A helical minibinder against an ABM domain-containing protein from Herpotrichiellaceae

A tryptophan on one of the target's helices was the landmark of this site, with tyrosines and basic side chains nearby and an acidic loop farther along the surface. The target was an ABM domain-containing protein from Herpotrichiellaceae, and the binder was an 83-residue helical miniprotein. Every structure and binding outcome described here was computed, and none was measured.

Target sequence: MQHATTEFVFFVVSDDVKPEDPSNERGQELLKVFQAVKGQDGYVLSGWGRTEEDINAMIWITEWSIDNATMNVEGLTSLTKRSPEIVKIRTVLQPSLSEVGGLQATPCIDVTTLTFKGDSTEQERATDLAAVQRMKRCVTQAVATDVQPGFYCLSRPDTFPEVASSESPGGKADLCVAVVGWTSRQQHYDMWKTEEFKALIPSVRERLLPYPPGVGMKHTTFNLV

Starting binder: SLRDLLRSLNLSPEAREEIEKLLREIEEFVRERDEDDPSAQWFVFFVIQDLRNIARPLDEEDLRRFERAIVEDLKIYFRGEEE

Modelled complex:
């Protein structure tokens, strides 16, 4: 029982929810929802932030030291838009967020849910795993140092969350979660433009499904809970 | 055009601003890129779904119009999925 588990909640707040404003009642309600994790057994760290891609889309992340701890999302319902629905997923990251210095180790954190067909054969799964591992090696080792991220956390393969997806042939998809620390979103894009990374894209892209609503690739500057 | 359609849609000012921001980022990212550049295709793969999600409050007819306009505007980056 030495594995940290990381939970992610993706949700979209109503336009009038402003946690940054101490006088905003709905924003303060949101902060109270986040604060509840600190009283739970197994709490390690937690943070939240608005995404750069959609200012109302937020990510709430909590690392747990025990398997059965979970974030309570019931308080979010009155603060969020109807669509997309709130998404809560869990995986074991390697390395964990606490091992890389937490949610403020870099100013721009990329949370990406690479989406693969569920119910994959052993061979298909092995191919998908090889592709994501080659991508991590490329990003952390082969590209020029000035575009390499500060850290790269990746889902342990046996812990990929399964979600329902209408884009998947069998109605189910497996998410590979990557949490990657950048100095800026521009550094991330500059990394994509390298010849080393471009050479990998076709083989990885052909394996991917469109991501389900509410998740995908998001860049966030996290506030600590 | 996509710009004209965007002005006609019943979007909140905040949603319209976020969509326009993402469209500018797509344009900036793909500027000076070849049509078959894998990095441009990779970028569009992720961002098109963010655009759909921001536009999701539109009624069903307007959402389909928006999606079609985006696909048409960006179709050169959907290798193997051409009309």
């Amino acid at each position: 029982m030495q594995h940290a588990t990381t939970e992610f909640v993706f949700f979209v707040v109503s336009d009038d929810v402003k946690p940054e404003d101490p006088s905003n009642e709905r924003g303060q309600e949101l902060l109270k929802v986040f604060q509840a994790v600190k009283g739970q057994d197994g709490y390690v760290l937690s943070g939240w932030g608005r995404t750069e891609e959609d200012i109302n889309a937020m990510i709430w992340i909590t690392e747990w030291s025990i398997d059965n701890a979970t974030m309570n999302v019931e308080g979010l319902t009155s603060l969020t838009k109807r669509s997309p629905e709130i998404v809560k997923i869990r995986t074991v990251l390697q390395p964990s967020l606490s091992e890389v210095g937490g949610l403020q180790a870099t100013p721009c954190i990329d949370v990406t849910t690479l989406t693969f067909k569920g119910d994959s054969t052993e061979q298909e799964r092995a191919t998908d795993l090889a592709a994501v591992q080659r991508m991590k090696r490329c990003v952390t080792q082969a590209v020029a140092t000035d575009v390499q991220p500060g850290f790269y956390c990746l889902s342990r393969p046996d812990t990929f969350p399964e979600v329902a997806s209408s884009e998947s042939p069998g109605g189910k998809a497996d998410l590979c979660v990557a949490v990657v620390g950048w100095t800026s979103r521009q550094q991330h894009y500059d990394m994509w433009k390298t010849e080393e990374f471009k050479a990998l894209i076709p083989s990885v892209r052909e394996r991917l499904l469109p991501y389900p609503p509410g998740v995908g690739m998001k860049h966030t500057t996290f506030n600590l809970v | 055009s996509l710009r004209d359609l965007l002005r006609s849609l019943n979007l909140s000012p905040e949603a319209r601003e976020e969509i326009e921001k993402l469209l500018r980022e797509i344009e900036e990212f793909v500027r000076e890129r070849d049509e078959d550049d894998p990095s441009a295709q990779w970028f569009v793969f992720f961002v098109i779904q963010d655009l759909r999600n921001i536009a999701r409050p539109l009624d069903e007819e307007d959402l389909r119009r928006f999606e079609r306009a985006i696909v048409e505007d960006l179709k050169i980056y959907f290798r193997g999925e051409e009309e």

At the start, the binder's third helix laid Trp42, Phe43 and Phe46 against the target's Trp192, while its second helix reached the target's Glu52 and Arg185. Each mutant was made from the current lead, initially this design. Below, target residues are identified as such, and all others belong to the binder.

1. The first mutant had aspartate in place of Ala15 and histidine in place of Phe46. Ala15 had no steady contact, while Phe46 lay against target Thr112, Leu114, Trp192, Tyr211 and Met217. The predicted effect on binding was an improvement, and this became the current lead. Asp15 formed a salt bridge with target Lys81, despite nearing the target's own Asp15. His46 gave up target Thr112 and Leu114 but kept the other neighbours and hydrogen-bonded to target Tyr211. Either polar pairing could have supplied the gain.

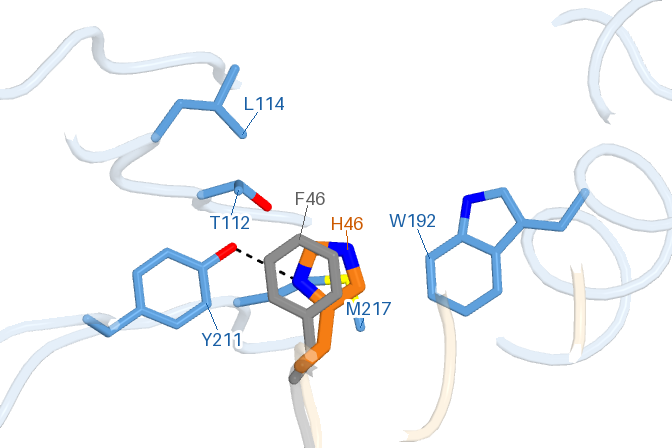
Histidine in place of Phe46 near target Trp192, Tyr211 and Met217, with the old side chain gray, the new one orange and target residues blue. These views use one predicted model apiece and draw its polar contacts as dashes; the text follows the consensus of the predictions, so the two can differ.

2. Asparagine went in place of Asp15, glutamate in place of Arg33 and histidine in place of Phe45. Asp15 had paired with target Lys81, Arg33 had touched target Lys193, and Phe45 had covered target Leu208 through Tyr211. With these swaps, the binder was predicted to end up weaker. Asn15 lost its partner and His45 reached only target Leu208, losses that apparently outweighed a new salt bridge from Glu33 to target Lys198.

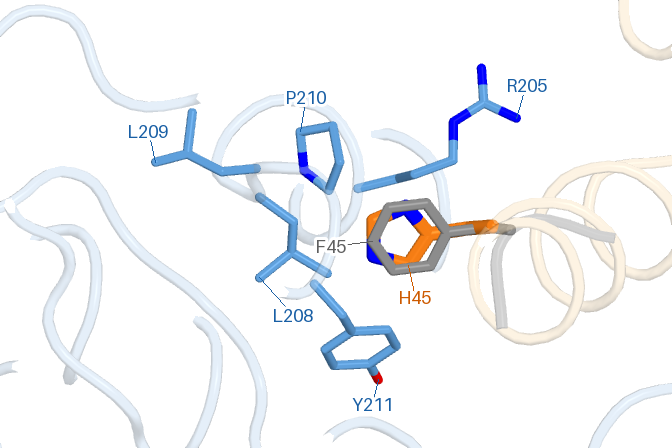
Histidine in place of Phe45, with target Arg205 and Leu208 through Tyr211.

3. This mutant carried glutamine in place of Ser39, leucine in place of Phe43 and lysine in place of Phe45. Ser39 had hydrogen-bonded to the backbone of target Trp192, Phe43 had rested against target Tyr189 and Trp192, and Phe45 against the target's Leu208 loop. Against the current lead, the mutant was predicted to bind far more weakly. No reliable bound arrangement emerged, so there were no new contacts to read. Removing both aromatic rings may have undermined the hydrophobic centre of the interface.

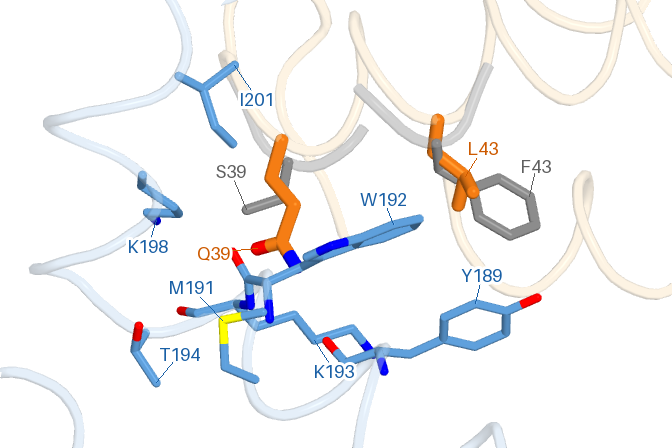
Glutamine in place of Ser39 and leucine in place of Phe43, overlaid on the earlier design's pose near target Tyr189, Trp192 and Lys198.

4. Lysine was put in place of Glu18, which sat near the like charge of target Asp54, and leucine in place of Asp50, which paired with target Lys218. Next to the current lead, this mutant was expected to bind about equally well, and it was not kept. Lys18 formed a salt bridge with target Asp54 but approached target Lys81, while Leu50 merely touched target Glu53 and Lys218. The charge pair gained may have offset the one lost.

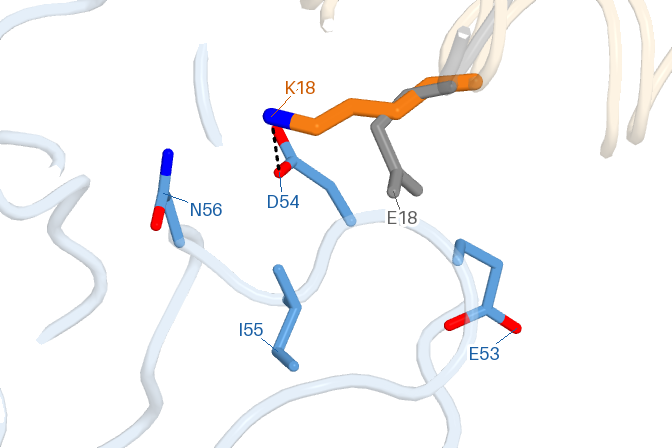
Lysine in place of Glu18, beside target Glu53 through Asn56.

5. Glutamate stood in place of Arg7, which had no steady target contact, and aspartate in place of Glu25, the partner of target Arg185. The calculation marked this as probably a neutral change, and the current lead stayed. Glu7 remained unengaged, and the shorter Asp25 still reached target Arg185. A new salt bridge between Arg52 and target Glu167 brought no evident benefit.

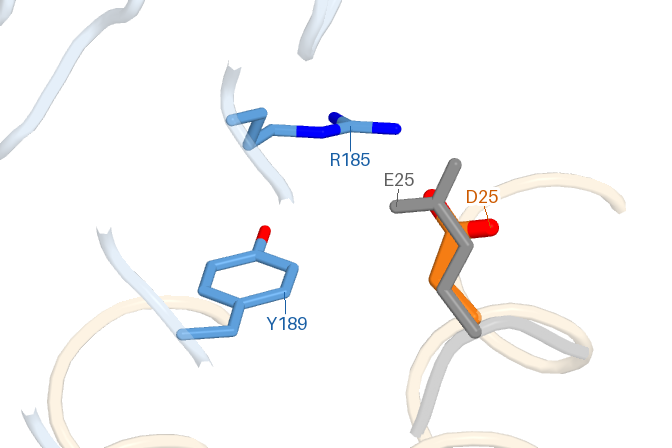
Aspartate in place of Glu25, with target Arg185 and Tyr189.

6. The mutations were tyrosine in place of Leu22, which touched target Glu53, and histidine in place of Phe29, which spanned target Tyr189, Trp192 and Lys193. The predicted effect was a large impairment. Tyr22 still touched target Glu53, but His29 retained only target Tyr189, and Ser39 lost its backbone hydrogen bond. The smaller, more polar ring probably covered this aromatic patch poorly, although Tyr22 could have contributed.

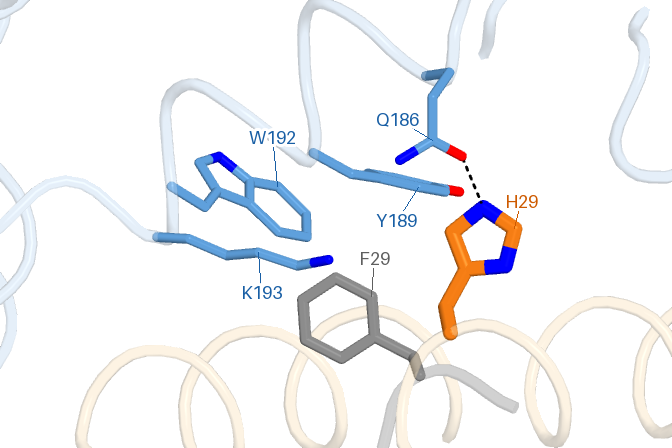
Histidine in place of Phe29, facing target Tyr189, Trp192 and Lys193.

7. Lysine went in place of Glu14 and leucine in place of Gln49. Glu14 had hydrogen-bonded to target Asn56 while close to target Asp15, and Gln49 had bonded to the backbone of target Tyr211 and Pro212. After the swaps, modelled binding ended up much like that of the current lead, which was retained. Lys14 touched target Asp15 and Ile55, and Leu49 stayed against target Tyr211. The lost hydrogen bonds were either worth little or balanced by relief of charge repulsion.

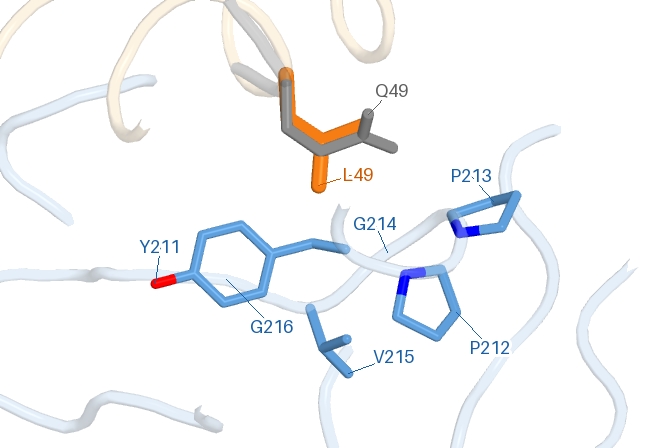
Leucine in place of Gln49, along target Tyr211 through Gly216.

8. This mutant had aspartate in place of Glu25, the partner of target Arg185, and arginine in place of Ile54, which touched target Asp54. Compared with the current lead, it was predicted to bind more weakly. Arg54 gained a salt bridge to target Asp54 and a hydrogen bond to the backbone of target Glu53, but Asp15, Lys21 and Asp25 all lost their polar links. Since Asp25 had been tolerated in mutant 5, the long arginine was the likelier cause, perhaps by displacing the second helix.

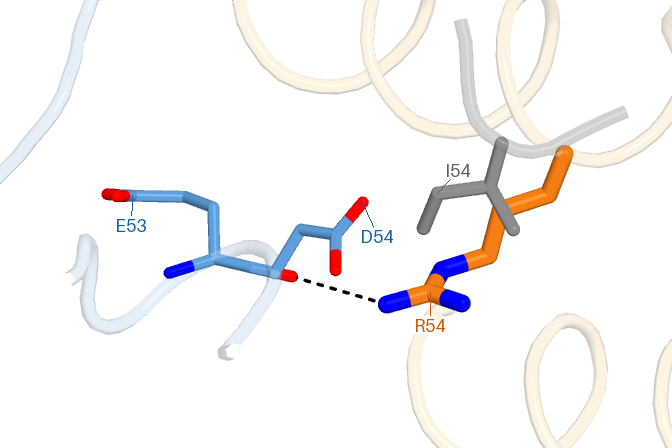
Arginine in place of Ile54, beside target Glu53 and Asp54.

9. Tryptophan was put in place of Asp15, which paired with target Lys81, and histidine in place of Asn53, which touched target Pro84 and hydrogen-bonded to the backbone of target Gly214. Next to the current lead, the mutant was expected to bind far worse. Trp15 found no steady partner, and His53 shifted to target Tyr211 and Pro213. As in mutant 2, losing the salt bridge at position 15 accompanied a decline, though the contacts did not explain its size.

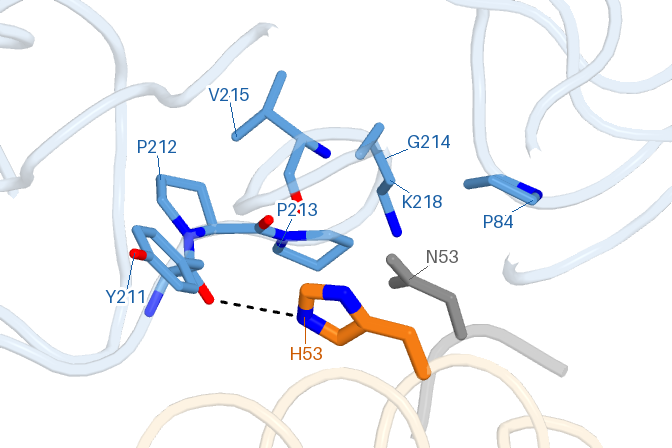
Histidine in place of Asn53, near target Pro84, Tyr211, Pro213 and Gly214.

10. Here histidine stood in place of Glu14, valine in place of Glu18 and tryptophan in place of Phe45. The glutamates had lain near target Asp15 and Asp54 respectively, and Phe45 along the target's Leu208 loop. The calculation indicated a probably better binder, which became the current lead. His14 hydrogen-bonded to target Asp54 and Asn56, Val18 touched target Asp54, and Trp45 spanned target Arg205, Leu208 and Tyr211. Less repulsion and a broader ring were both plausible reasons, but no mutation was tested alone.

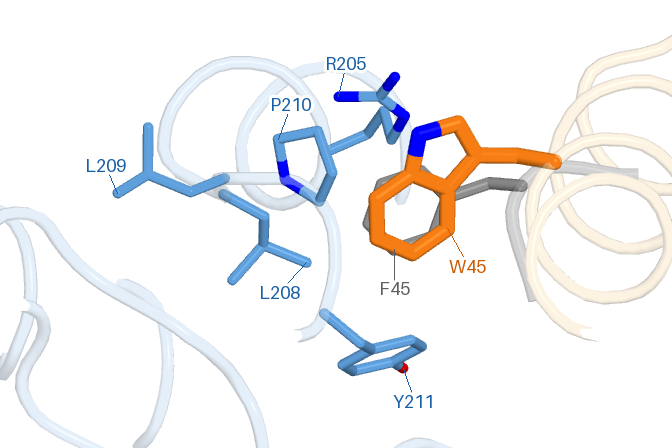
Tryptophan in place of Phe45, with target Arg205 and Leu208 through Tyr211.

11. Serine went in place of Lys21, which hydrogen-bonded to the backbone of target Glu52 and Glu53, and leucine in place of Arg24, which had no steady contact. The predicted effect was a wash, and the current lead stayed. Neither new residue engaged the target. The hydrogen bonds of Lys21 may have been largely cancelled by its closeness to the like charge of target Arg185.

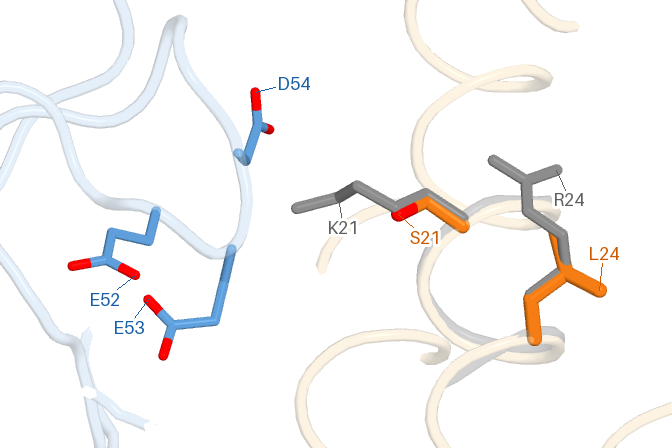
Serine in place of Lys21 and leucine in place of Arg24, near target Glu52 through Asp54.

12. This mutant carried lysine in place of Arg33, glycine in place of Pro57 and arginine in place of Glu81, all in loops. Arg33 had sat near target Lys193 and Lys198, Pro57 had no steady contact, and Glu81 had paired with target Arg205. With these swaps, the binder was predicted to perform about like the current lead, and they were not kept. Lys33 only grazed target Lys193, and the other two made no steady contact. The Glu81 salt bridge seemed dispensable in this combination.

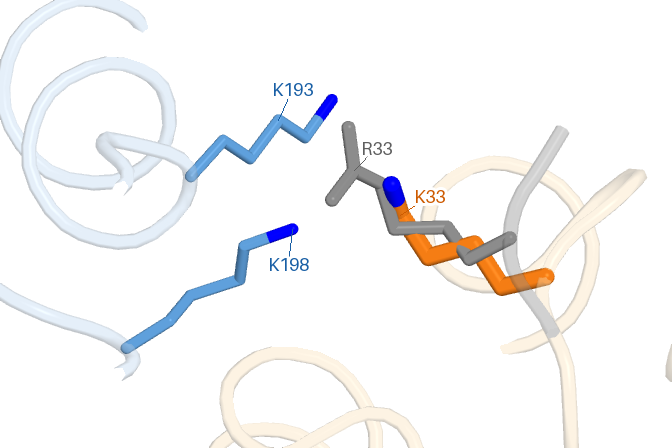
Lysine in place of Arg33, with target Lys193 and Lys198.

13. Glutamine was put in place of Trp45, which spanned target Arg205, Leu208 and Tyr211, and serine in place of Asn53, which bonded to the backbone of target Gly214. Against the current lead, predicted binding was weaker. Ser53 preserved its hydrogen bond, whereas Gln45 exchanged broad packing for a hydrogen bond to target Arg205, which lost its pairing with Glu81. Together with mutants 2 and 3, this suggested that position 45 needed a large hydrophobic ring.

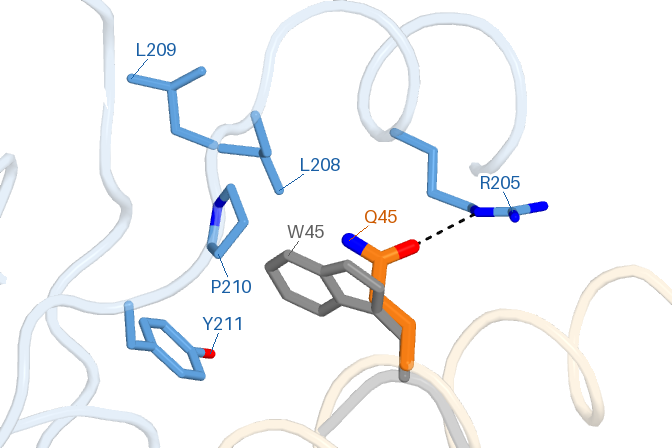
Glutamine in place of Trp45, with target Arg205 and Leu208 through Tyr211.

14. The mutations were threonine in place of Lys21, isoleucine in place of Phe43 and methionine in place of His46. Lys21 had bonded to the target's acidic loop, Phe43 had touched target Tyr189 and Trp192, and His46 target Trp192, Tyr211 and Met217. Next to the current lead, the mutant was expected to bind worse. Thr21 disengaged, Ile43 kept its neighbours, and Met46 lost target Trp192 while retaining target Met217 and a backbone hydrogen bond to target Tyr211. Because mutant 11 had tolerated losing Lys21, the missing rings were the likelier explanation.

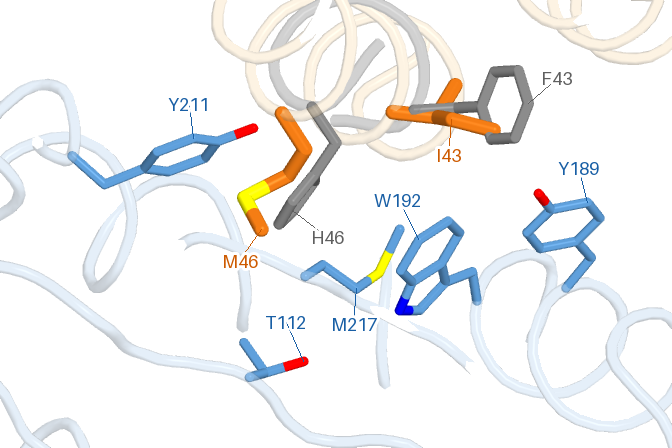
Methionine in place of His46 and isoleucine in place of Phe43, around target Tyr189, Trp192, Tyr211 and Met217.

15. Isoleucine stood in place of Val18, which touched target Asp54, and methionine in place of Glu81, the partner of target Arg205. The calculation marked this as probably a worse binder. Ile18 kept the same neighbour, Met81 had none, and Lys21 lost its bond to target Glu53. Similar losses had been tolerated in mutants 11 and 12, so the contacts offered no clear explanation.

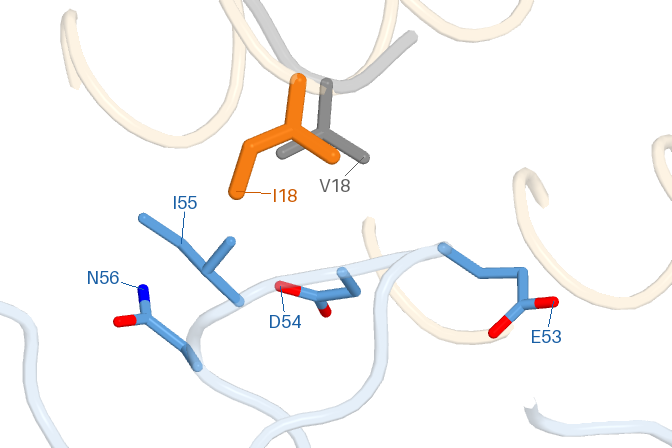
Isoleucine in place of Val18, beside target Glu53 through Asn56.

16. Tyrosine went in place of Lys21, glutamine in place of Ser39 and alanine in place of Glu81. The old residues had engaged, respectively, the target's acidic loop, its Trp192 backbone and Lys198, and its Arg205. The predicted effect was an impairment. Tyr21 hydrogen-bonded to target Arg185 and Gln39 to the backbone of target Trp192, Lys193 and Thr194, while Ala81 scarcely reached the target and Arg33 disengaged. Glutamine may have crowded a spot suited to serine, but the contacts did not establish this.

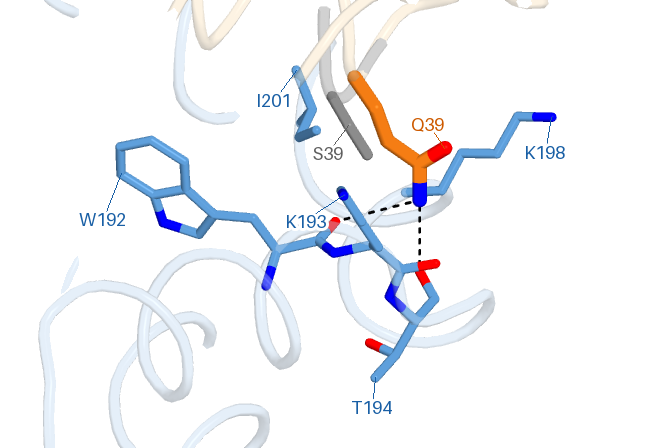
Glutamine in place of Ser39, against target Trp192, Lys193, Thr194 and Lys198.

17. This mutant had tyrosine in place of Val18, which touched target Asp54, and aspartate in place of His46, which lay among target Trp192, Tyr211 and Met217. With these swaps, the binder was predicted to end up far weaker. Asp46 still hydrogen-bonded to target Tyr211 but lost target Trp192. Tyr18 moved to target Glu53, and His14, Asp15 and Lys21 each lost a polar link. A charge in a hydrophobic hollow and excess bulk at the acidic loop could both have been costly.

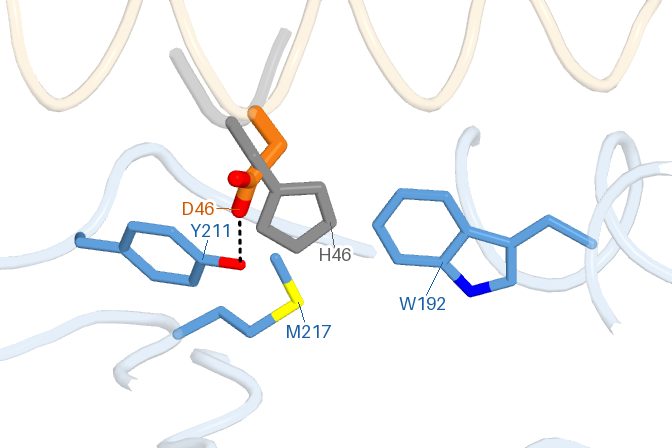
Aspartate in place of His46, among target Trp192, Tyr211 and Met217.

18. Valine was put in place of Phe29, isoleucine in place of Pro38 and valine in place of Phe43. Both phenylalanines had rested against target Tyr189 and Trp192, and Pro38 against target Lys198 and Pro202. Compared with the current lead, the mutant was predicted to bind more weakly. Val29 lost steady contact, Val43 kept its neighbours, and Ile38 added target Ile201, while Asp37 lost its salt bridge to target Lys198. The valines were probably too short to replace the aromatic cover.

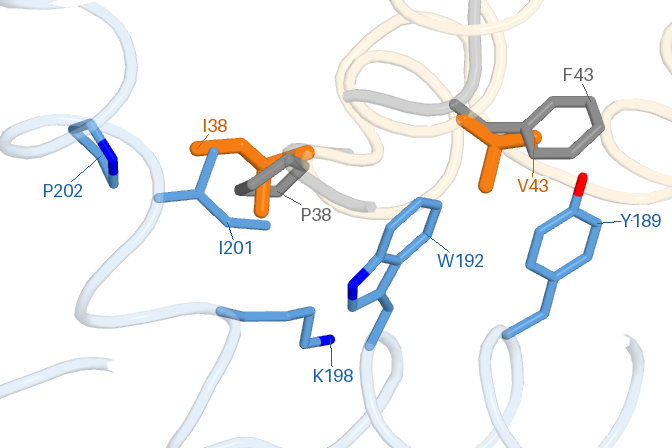
Isoleucine in place of Pro38 and valine in place of Phe43, near target Tyr189, Trp192, Lys198, Ile201 and Pro202.

The best design overall was mutant 10, which carried His14, Asp15, Val18, Trp45 and His46. It was predicted to bind far better than the starting design, with a confidently modelled interface.

Final binder: SLRDLLRSLNLSPHDREVIEKLLREIEEFVRERDEDDPSAQWFVWHVIQDLRNIARPLDEEDLRRFERAIVEDLKIYFRGEEE

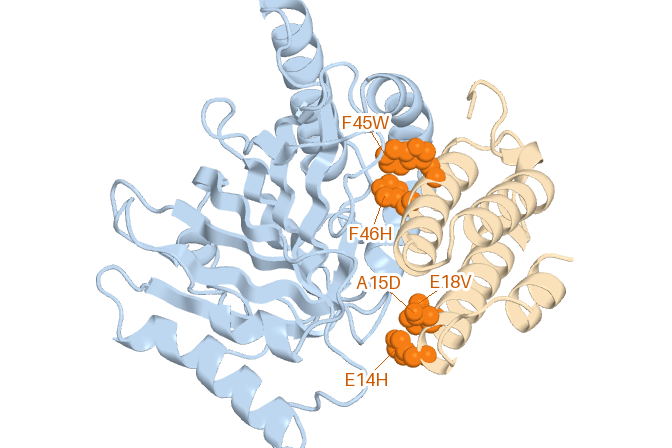
The final complex, with the target pale blue, the binder pale orange and side chains that differ from the start as orange spheres.

The predictions favored a cluster of rings around target Tyr189, Trp192 and Tyr211: phenylalanine at binder positions 29 and 43, tryptophan or phenylalanine at 45, and histidine at 46, where a ring could both pack and hydrogen-bond. Trp42 reached target Met135, Trp192, Phe197, Ile201, Arg205 and Leu208, but it was never mutated, so its importance was inferred from contacts alone.

Around that centre, the predictions favored a small serine at 39 against the target backbone and aspartate at 15 facing target Lys81. Histidine at 14 and a compact valine at 18 suited the target's acidic loop, and an acid at 25 paired with target Arg185. Positions 21, 33, 49, 50 and 81 each tolerated at least one replacement.

The changes to avoid, according to the predictions, were smaller or charged side chains in the ring cluster, and bulky ones at 18, 39 or 54. Added hydrogen bonds and salt bridges did not rescue mutants that lost aromatic packing. Because the mutations came in groups, these preferences remained inferences at any single position.